# Reading a Binding Site on a NUDIX Domain, One Mutation at a Time

F46 is the residue to find first on this target. It is an aromatic side chain on a helix, with the polar loop from M40 to T45 leading up to it. Beside it run two strands. One carries E66, K67, V68, G69, V70 and E72, where charged residues sit close to small or greasy ones; the other adds H84, I86, H88 and Y90. A binder here has to satisfy an aromatic ring, a greasy strip and charges of both signs.

The target is a NUDIX domain-containing protein, from a family best known for hydrolysing nucleoside diphosphate derivatives. The binder is an 86-residue minibinder that meets it mainly through two helices, called helix 2 and helix 3.

Target sequence: MNSRTIVSAIIEKDNKLLFGRKSPNIGPYPNTWHLLGGGMKKNETFESAVRREVKEEANIDVEIIEKVGVDEDDEPNKHGQLTHYIFHVYKVRYISGEIKPGDDITELKWIDKDKINELDLCRPSKKLFSD

Starting binder sequence: ESLLQKVARIRAEYDRLARKPVLTEADRKELIRILVKLLTYRVELEAMLPSESAEERAALERMIAEIERLIREIEAELERAARAAQ

In silico complex, binder last:
Amino acid sequence: MNSRTIVSAIIEKDNKLLFGRKSPNIGPYPNTWHLLGGGMKKNETFESAVRREVKEEANIDVEIIEKVGVDEDDEPNKHGQLTHYIFHVYKVRYISGEIKPGDDITELKWIDKDKINELDLCRPSKKLFSD
Amino acid sequence: ESLLQKVARIRAEYDRLARKPVLTEADRKELIRILVKLLTYRVELEAMLPSESAEERAALERMIAEIERLIREIEAELERAARAAQ
């Protein structure tokens, strides 16, 4: 089974978190909301990968607050191949920029922290925000 | 078992892995398990800070700093493994 390391960002601005959504036919979690993030590039730390992915996907700058979790899940990748995902999750703070969907993100939304449980979250994100 | 004892035990588990010249896939999974526990202990220690005396708070802060050092060391190892797998 393939294995892939992903960094994920819990992006805070005031009392809101930023989530993204991809086209219905892309990736393992179609039509659900998810944290921004992605794979590592050569010679990156987890933190540098977080900053890069957030910039690529949402066009904003963030500062790292802290690592908050590591999670694992088995899901088909965008080619249908069963993949073991390892998610390194960081809490980050919005610094600047106007959100603009980039890469394969089609929609971005600031969600009030009190309303996260009303969102149709992908399975990995559900784990992070459940009690 | 006290939180101090839990931190000491998890530190010993990490030290054993860190002495190995080459880490296996099973070792990397063990590092992830250790990392999850360290993150949990950090949350528990931080929750104790507001209710402790200044002397006790300083001791807790030293424990938290130790945990953060361990987290960074484990992250460095896992980052190397993730880049090598690409």

Both the structures and the verdicts below are computed, read from how a structure prediction model rates each interface, and nothing was measured.

In the starting model, the binder's helix 2 lies along the target's strands and its helix 3 covers the target's F46. Each step mutates the best design so far, and a mutation is kept only if the modelled interface improves.

## Helix 2 on the K67–V70 strand, helix 3 on F46

Q: Step 1 is L35I. The binder's L35, on helix 2, rests against the target's K67 and V70. Isoleucine is just as greasy but branches closer to the backbone. Does it serve as well?

A: The modelled interface deteriorates, so L35 stays. I35 still touches the target's K67 but no longer reaches V70. The change of shape probably costs greasy contact.

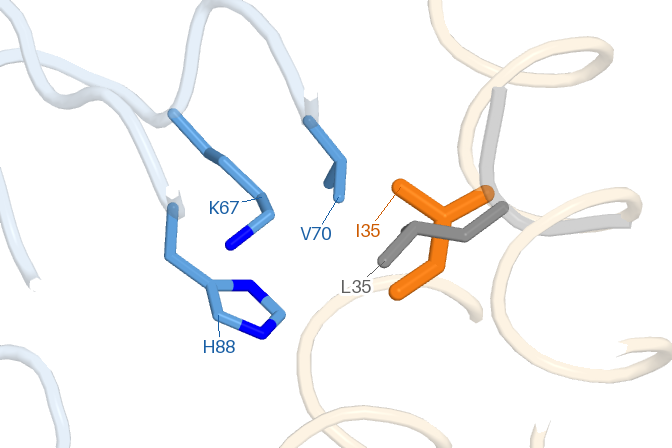
Close-up of L35I, with the old side chain in gray, the new one in orange and the target's K67, V70 and H88 in blue. These views use one predicted model apiece and draw its polar contacts as dashes; the discussion ignores those that don't recur across predictions.

Q: Step 2 is E79K. On helix 3, the binder's E79 lies over the target's T45 and F46, and its side chain hydrogen-bonds to the backbone of F46. What follows when its negative charge becomes positive?

A: The mutant is a far poorer predicted binder, and E79 is retained. The model no longer places the binder with confidence, so there are no new contacts to trust. Reversing the charge probably disrupts the bond to F46's backbone.

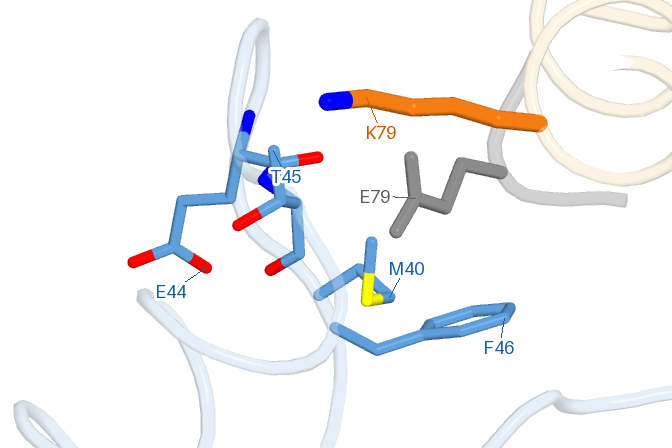
Close-up of E79K, laid onto the earlier design's pose, with the target's M40, E44, T45 and F46.

Q: Step 3 combines V36E/E75M/E79D. The binder's V36 only grazes the target's V70. Its E75 lies against F46 and K67, forms a salt bridge with K67 and hydrogen-bonds to Y90. Its E79 holds F46 as before. How does the trio fare?

A: Badly: the modelled interface deteriorates sharply, and all three mutations are dropped. Again the predicted placement is too uncertain to read contacts from. Methionine carries no charge to pair with the target's K67, which may contribute, but the three changes cannot be separated.

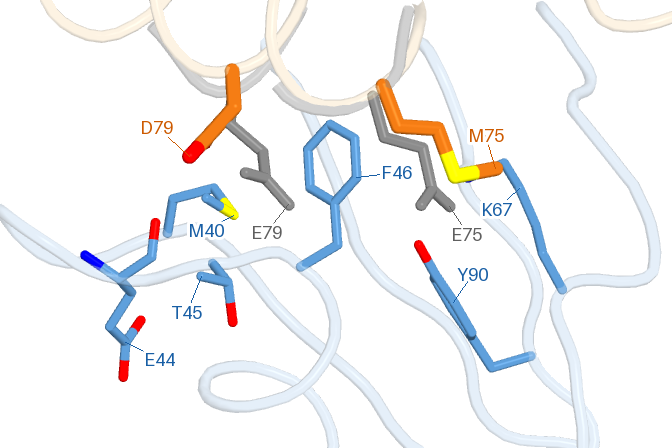
Close-up of E75M and E79D, laid onto the earlier design's pose, with the target's M40, E44, T45, F46, K67 and Y90.

Q: Step 4 is L39M. The binder's L39, one turn along helix 2 from L35, sits against the target's V68 and G69. Methionine is also greasy, but longer and more flexible. Is that close enough?

A: The mutant is a much poorer predicted binder, so L39 remains. No dependable pose emerges. Since methionine is greasy too, the likelier issue is the shape of the side chain.

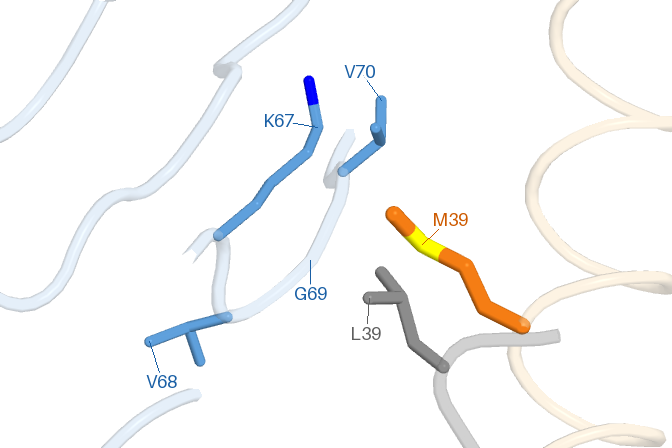
Close-up of L39M, with the target's K67, V68, G69 and V70.

Q: Step 5 is E79R. The best design so far still has E79 over the target's T45 and F46, bonded to F46's backbone. Arginine is positive like lysine, but can form more hydrogen bonds. Does that help?

A: It does not; the modelled interface deteriorates severely and E79 is kept. The model loses its confident placement, as it did with lysine. A positive charge seems unsuited to this position.

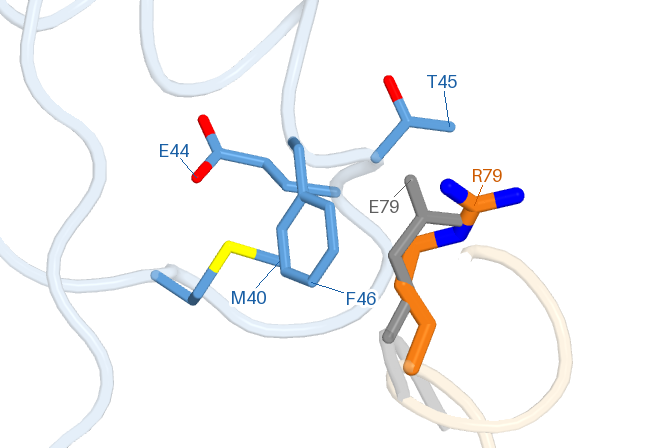
Close-up of E79R, laid onto the earlier design's pose, with the target's M40, E44, T45 and F46.

## The binder's last residue, beside M40

Q: Step 6 is Q86Y. Q86 ends the binder's chain, and its side chain hydrogen-bonds to the backbone of the target's M40. What does a large aromatic ring do there?

A: The modelled interface holds level, so Q86 stays. Y86 bonds to the backbone of the target's M40 and K41 and lies against K41 and K42, while the binder's R42 gains contact with E66. Why these extra contacts bring no predicted benefit is not apparent.

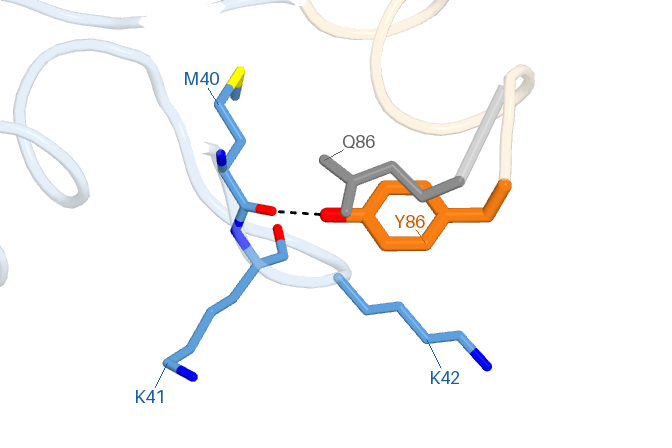
Close-up of Q86Y, with the target's M40, K41 and K42.

Q: Step 7 is Q86E. The same glutamine, with its bond to the target's M40 backbone, gives way to a negatively charged residue of similar size. Is anything won or lost?

A: Neither, to any meaningful degree: predicted binding is about the same, and Q86 is kept. E86 merely brushes the target's M40. The missing hydrogen bond was probably not contributing much.

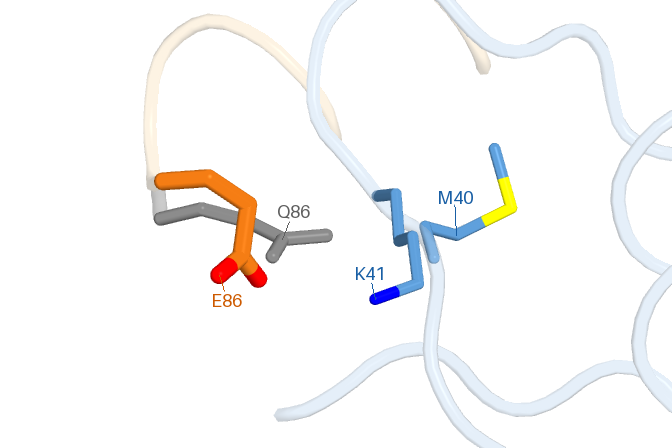
Close-up of Q86E, with the target's M40 and K41.

## Helix 2 along V68, G69 and V70

Q: Step 8 is L35P. The binder's L35 still lies on the target's K67 and V70. Can proline, with its rigid ring, take over in the middle of this helix?

A: The modelled interface deteriorates greatly, and L35 stays. The binder has no reliable predicted position. Proline generally disrupts helices, which is the likely reason.

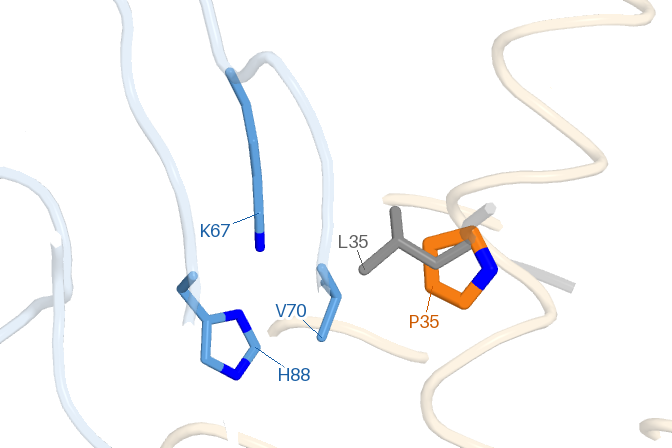
Close-up of L35P, with the target's K67, V70 and H88.

Q: Step 9 is L39F. The binder's L39 rests on the target's V68 and G69. Would a greasy but bulkier aromatic ring cover them as well?

A: Phenylalanine makes a far poorer predicted binder, so leucine remains. The model cannot settle on a pose. The ring is probably too large for the space leucine fills.

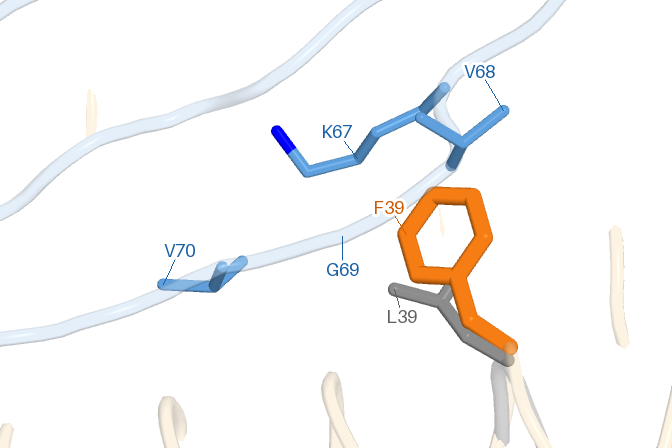
Close-up of L39F, laid onto the earlier design's pose, with the target's K67, V68, G69 and V70.

Q: Step 10 is V36S. The binder's V36 has only marginal contact with the target's V70. Serine is smaller and polar. Does the exchange matter?

A: It does: the modelled interface improves, and S36 is carried forward. S36 itself still only skims the target's V70. Elsewhere on helix 2, the binder's K29 gains a salt bridge with the target's E72, and I32 now touches E72 too. These gains may account for the improvement, since the contacts at position 36 do not.

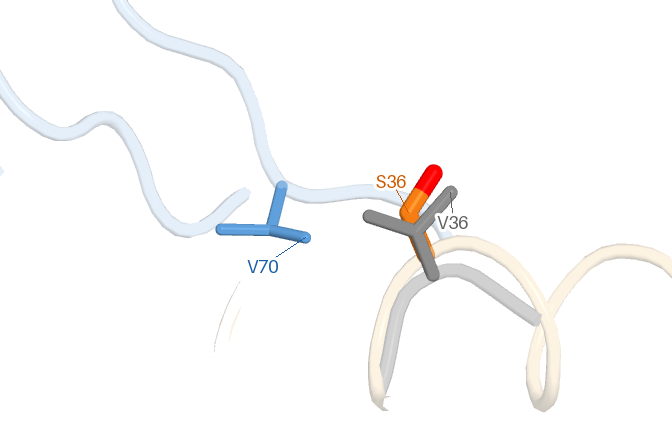
Close-up of V36S, with the target's V70.

## Helix 3 facing K67 and Y90

Q: Step 11 is E75D, made with S36 in place. The binder's E75 contacts the target's F46 and K67, pairs with K67's charge and hydrogen-bonds to Y90. Aspartate has the same charge on a shorter side chain. Is the shorter reach a cost?

A: Apparently not; this is a better predicted binder, and D75 joins S36 in the best design so far. D75 keeps its contact with the target's F46 and K67 and its salt bridge, though the bond to Y90 is absent. Retaining the negative charge fits K67, but the contacts do not show why shorter is better.

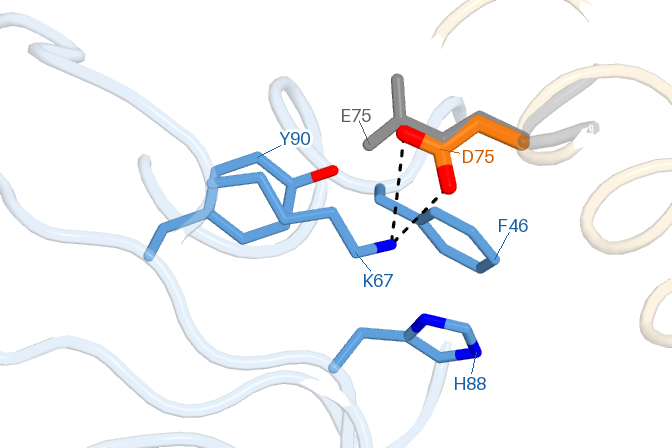
Close-up of E75D, with the target's F46, K67, H88 and Y90.

## Helix 2 between E66 and G69

Q: Step 12 combines L39D/R42H/Q86R. The binder's L39 now touches the target's K67, V68 and G69. Its R42 forms a salt bridge with E66 and hydrogen-bonds to K67's backbone, while Q86 bonds to M40's backbone. What becomes of the interface?

A: It deteriorates drastically in the model, and none of the three is kept. No trustworthy contacts remain. A charged aspartate is a poor match for the greasy V68, a plausible factor, though the blame cannot be divided.

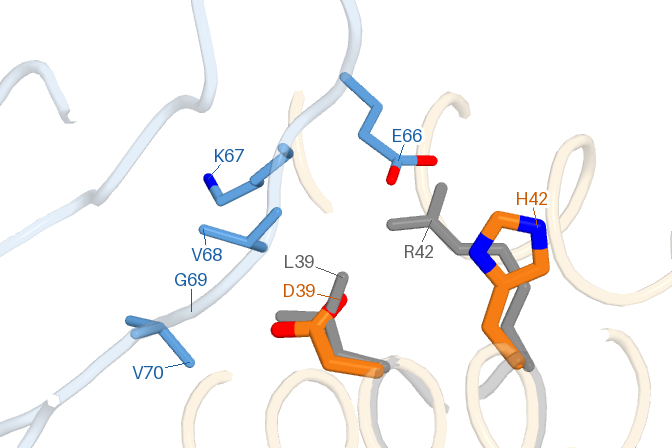
Close-up of L39D and R42H, laid onto the earlier design's pose, with the target's E66, K67, V68, G69 and V70.

Q: Step 13 is L39Q, on its own. L39 still covers the target's K67, V68 and G69. Glutamine is uncharged but polar. Is it tolerated?

A: No: the mutant is a far poorer predicted binder, and L39 stays. The predicted placement is again unsure. Glutamine's polar end probably suits this greasy contact badly.

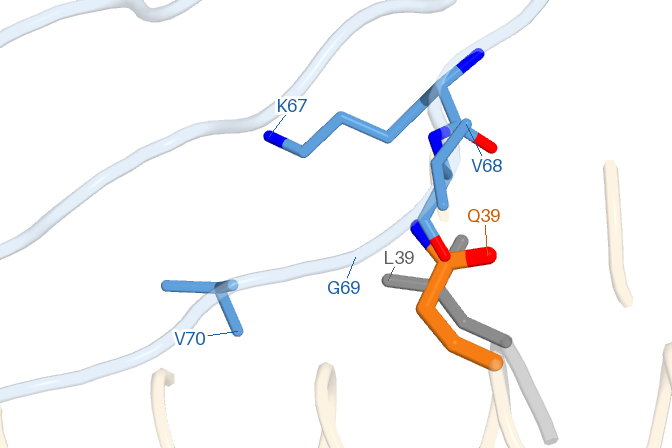
Close-up of L39Q, with the target's K67, V68, G69 and V70.

## The chain end, V70 and the outer side of helix 3

Q: Step 14 is Q86N. The binder's Q86 bonds to the backbone of the target's M40. Asparagine has the same chemical group on a shorter chain. Does it keep up?

A: Predicted binding is essentially unchanged, and Q86 is retained. N86 has only a faint contact with the target's M40. The shorter chain probably gives up the bond, at little predicted cost.

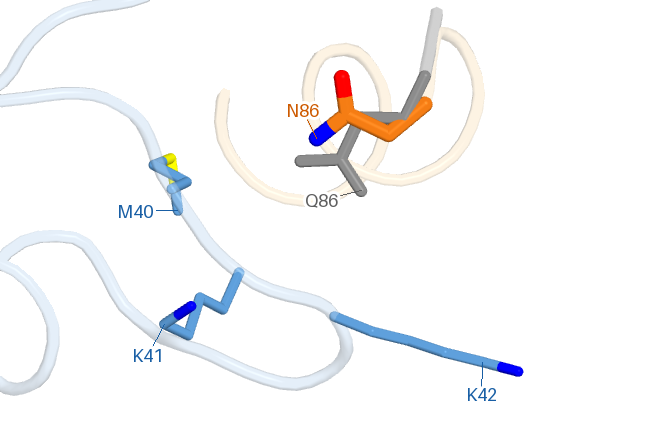
Close-up of Q86N, with the target's M40, K41 and K42.

Q: Step 15 is L35M. In the best design so far, the binder's L35 touches the target's V70. Would a longer, flexible greasy chain do more?

A: The modelled interface deteriorates, so L35 remains. M35 reaches both K67 and V70 on the target, but the binder's L39 loses its contact with K67. The longer chain may be displacing its neighbour.

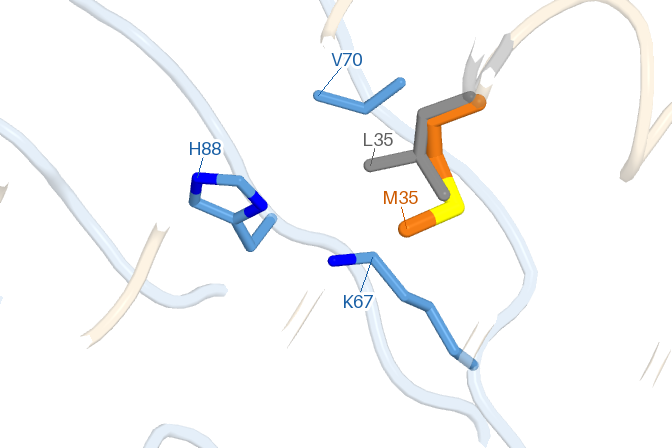
Close-up of L35M, with the target's K67, V70 and H88.

Q: Step 16 combines S36A/R83N/Q86E. The binder's S36 grazes the target's V70. Its R83 lies against N43 and hydrogen-bonds to E44's backbone, and Q86 bonds to M40's backbone. What do the three changes add up to?

A: Very little: the modelled interface is on a par with the best design so far, which stands. A36 still grazes V70, N83 bonds to the backbone of the target's N43, and E86 has no lasting contact. These loop contacts probably carry little weight, though opposing effects could cancel.

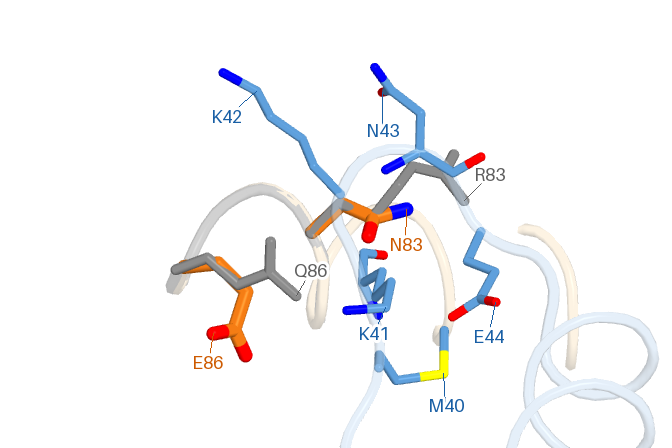
Close-up of R83N and Q86E, with the target's M40, K41, K42, N43 and E44.

Q: Step 17 is R80E. The binder's R80, on helix 3, has no stable contact with the target. Does reversing its charge make itself felt?

A: Hardly; predicted binding stays where it was, and R80 is kept. E80 has no stable contact either. Its distance from the target is the likely explanation.

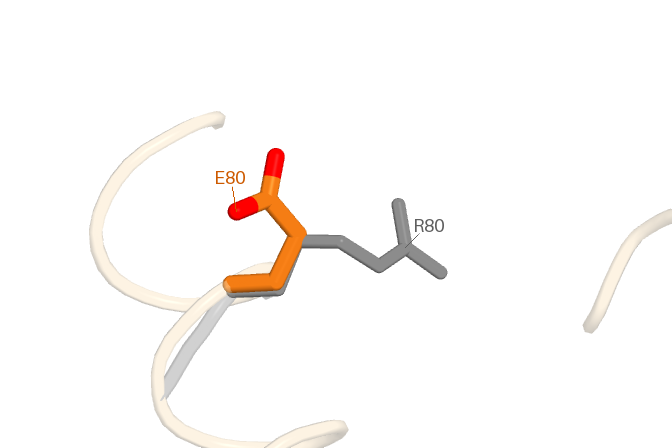
Close-up of R80E, with no target residue close enough to be drawn.

## The charged neighbours of helix 2: E66, K67 and E72

Q: Step 18 combines I32V/L35E/E46R. The binder's I32 touches the target's V70, E72 and I86, and L35 touches V70. Its E46 sits near E66, negative beside negative. How does this set do?

A: The modelled interface improves, and all three mutations are carried forward. V32 keeps V70 and E72 but leaves I86. E35 contacts K67 and V70 and forms a salt bridge with K67, while R46 forms one with E66. Nearby, the binder's R28 pairs with E72 and covers I86, although its E25 now sits near E72 with like charge, and L39 loses K67. Better-matched charges are a plausible reason, but no single mutation can claim the gain.

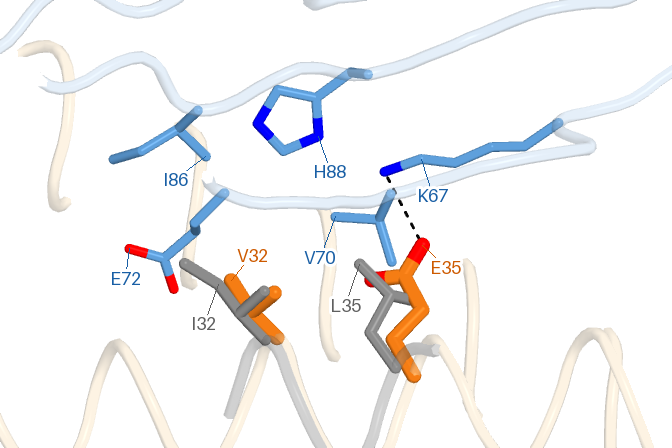
Close-up of I32V and L35E, with the target's K67, V70, E72, I86 and H88.

Q: Step 19 combines R28N/V32Y/E79Y. The binder's R28 pairs with the target's E72 and covers I86, V32 touches V70 and E72, and E79 lies on T45 and F46 with its bond to F46's backbone. What do two aromatic rings and an asparagine bring?

A: A poorer predicted binder, so R28, V32 and E79 all stay. N28 has no lasting contact. Y32 touches V70 and I86, and Y79 spreads over M40, T45 and F46. The binder's R83 gains a hydrogen bond to N43, but D75 loses F46. Losing R28's charge pairing with E72 may contribute, though the three effects are entangled.

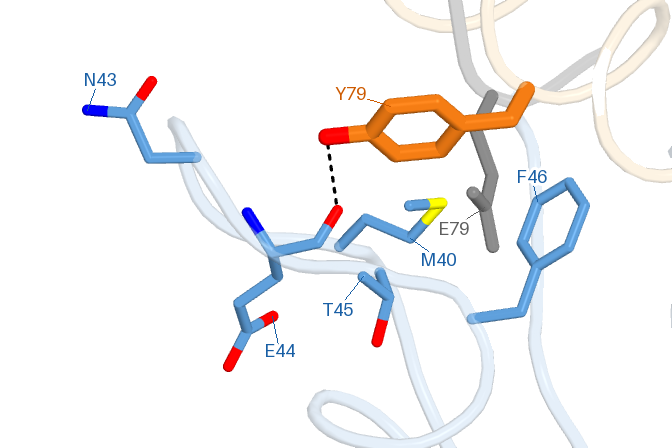
Close-up of E79Y, with the target's M40, N43, E44, T45 and F46.

## The finished interface

The best design overall is the one from step 18. It differs from the start by I32V/L35E/V36S/E46R/E75D, and its modelled interface is far better than the starting one.

Final binder sequence: ESLLQKVARIRAEYDRLARKPVLTEADRKELVRIESKLLTYRVELRAMLPSESAEERAALERMIAEIERLIREIDAELERAARAAQ

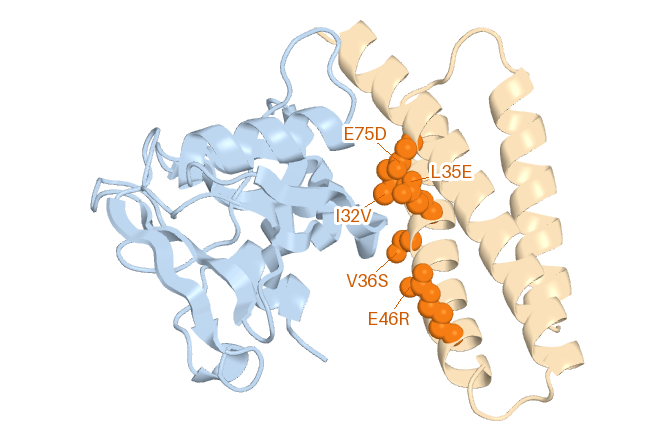
The whole final complex, target in pale blue and binder in pale orange, with the side chains that differ from the start as orange spheres.

## What this target wants from a binder

The predictions favor a binder that matches the target's charges while keeping its greasy contacts intact. Along helix 2, leucine at position 39 is the firmest requirement. Methionine, phenylalanine and glutamine each fail badly there on their own, so both greasiness and shape seem to matter against the target's V68 and G69.

Position 35 faces K67 and V70. Isoleucine and methionine are poorer than leucine, and proline is much worse. Glutamate, which can touch V70 and pair with K67, appears in the best design, but it arrived with two other mutations.

Charge matching also seems to help at the ends of the strand. The final model sets R42 and R46 against the target's E66, and R28 and K29 against E72. This support is indirect, since R42, R46 and R28 were never tested alone. The final model still leaves the binder's E68 near E66 and its E25 near E72, like charges that remain untested.

On helix 3, the predictions favor a short negative side chain at position 75, facing the target's K67 and F46. They also favor glutamate at position 79, beside F46: lysine and arginine are strongly disfavored there, and tyrosine gave no gain in its combination.

Position 36 favors serine over valine, while alanine looked neutral in company. Positions 80 and 86 tolerate change, so they offer little leverage. What to avoid is clearest where the binder meets the target's strand and F46: proline within helix 2, any tested replacement for L39, and positive charge at position 79.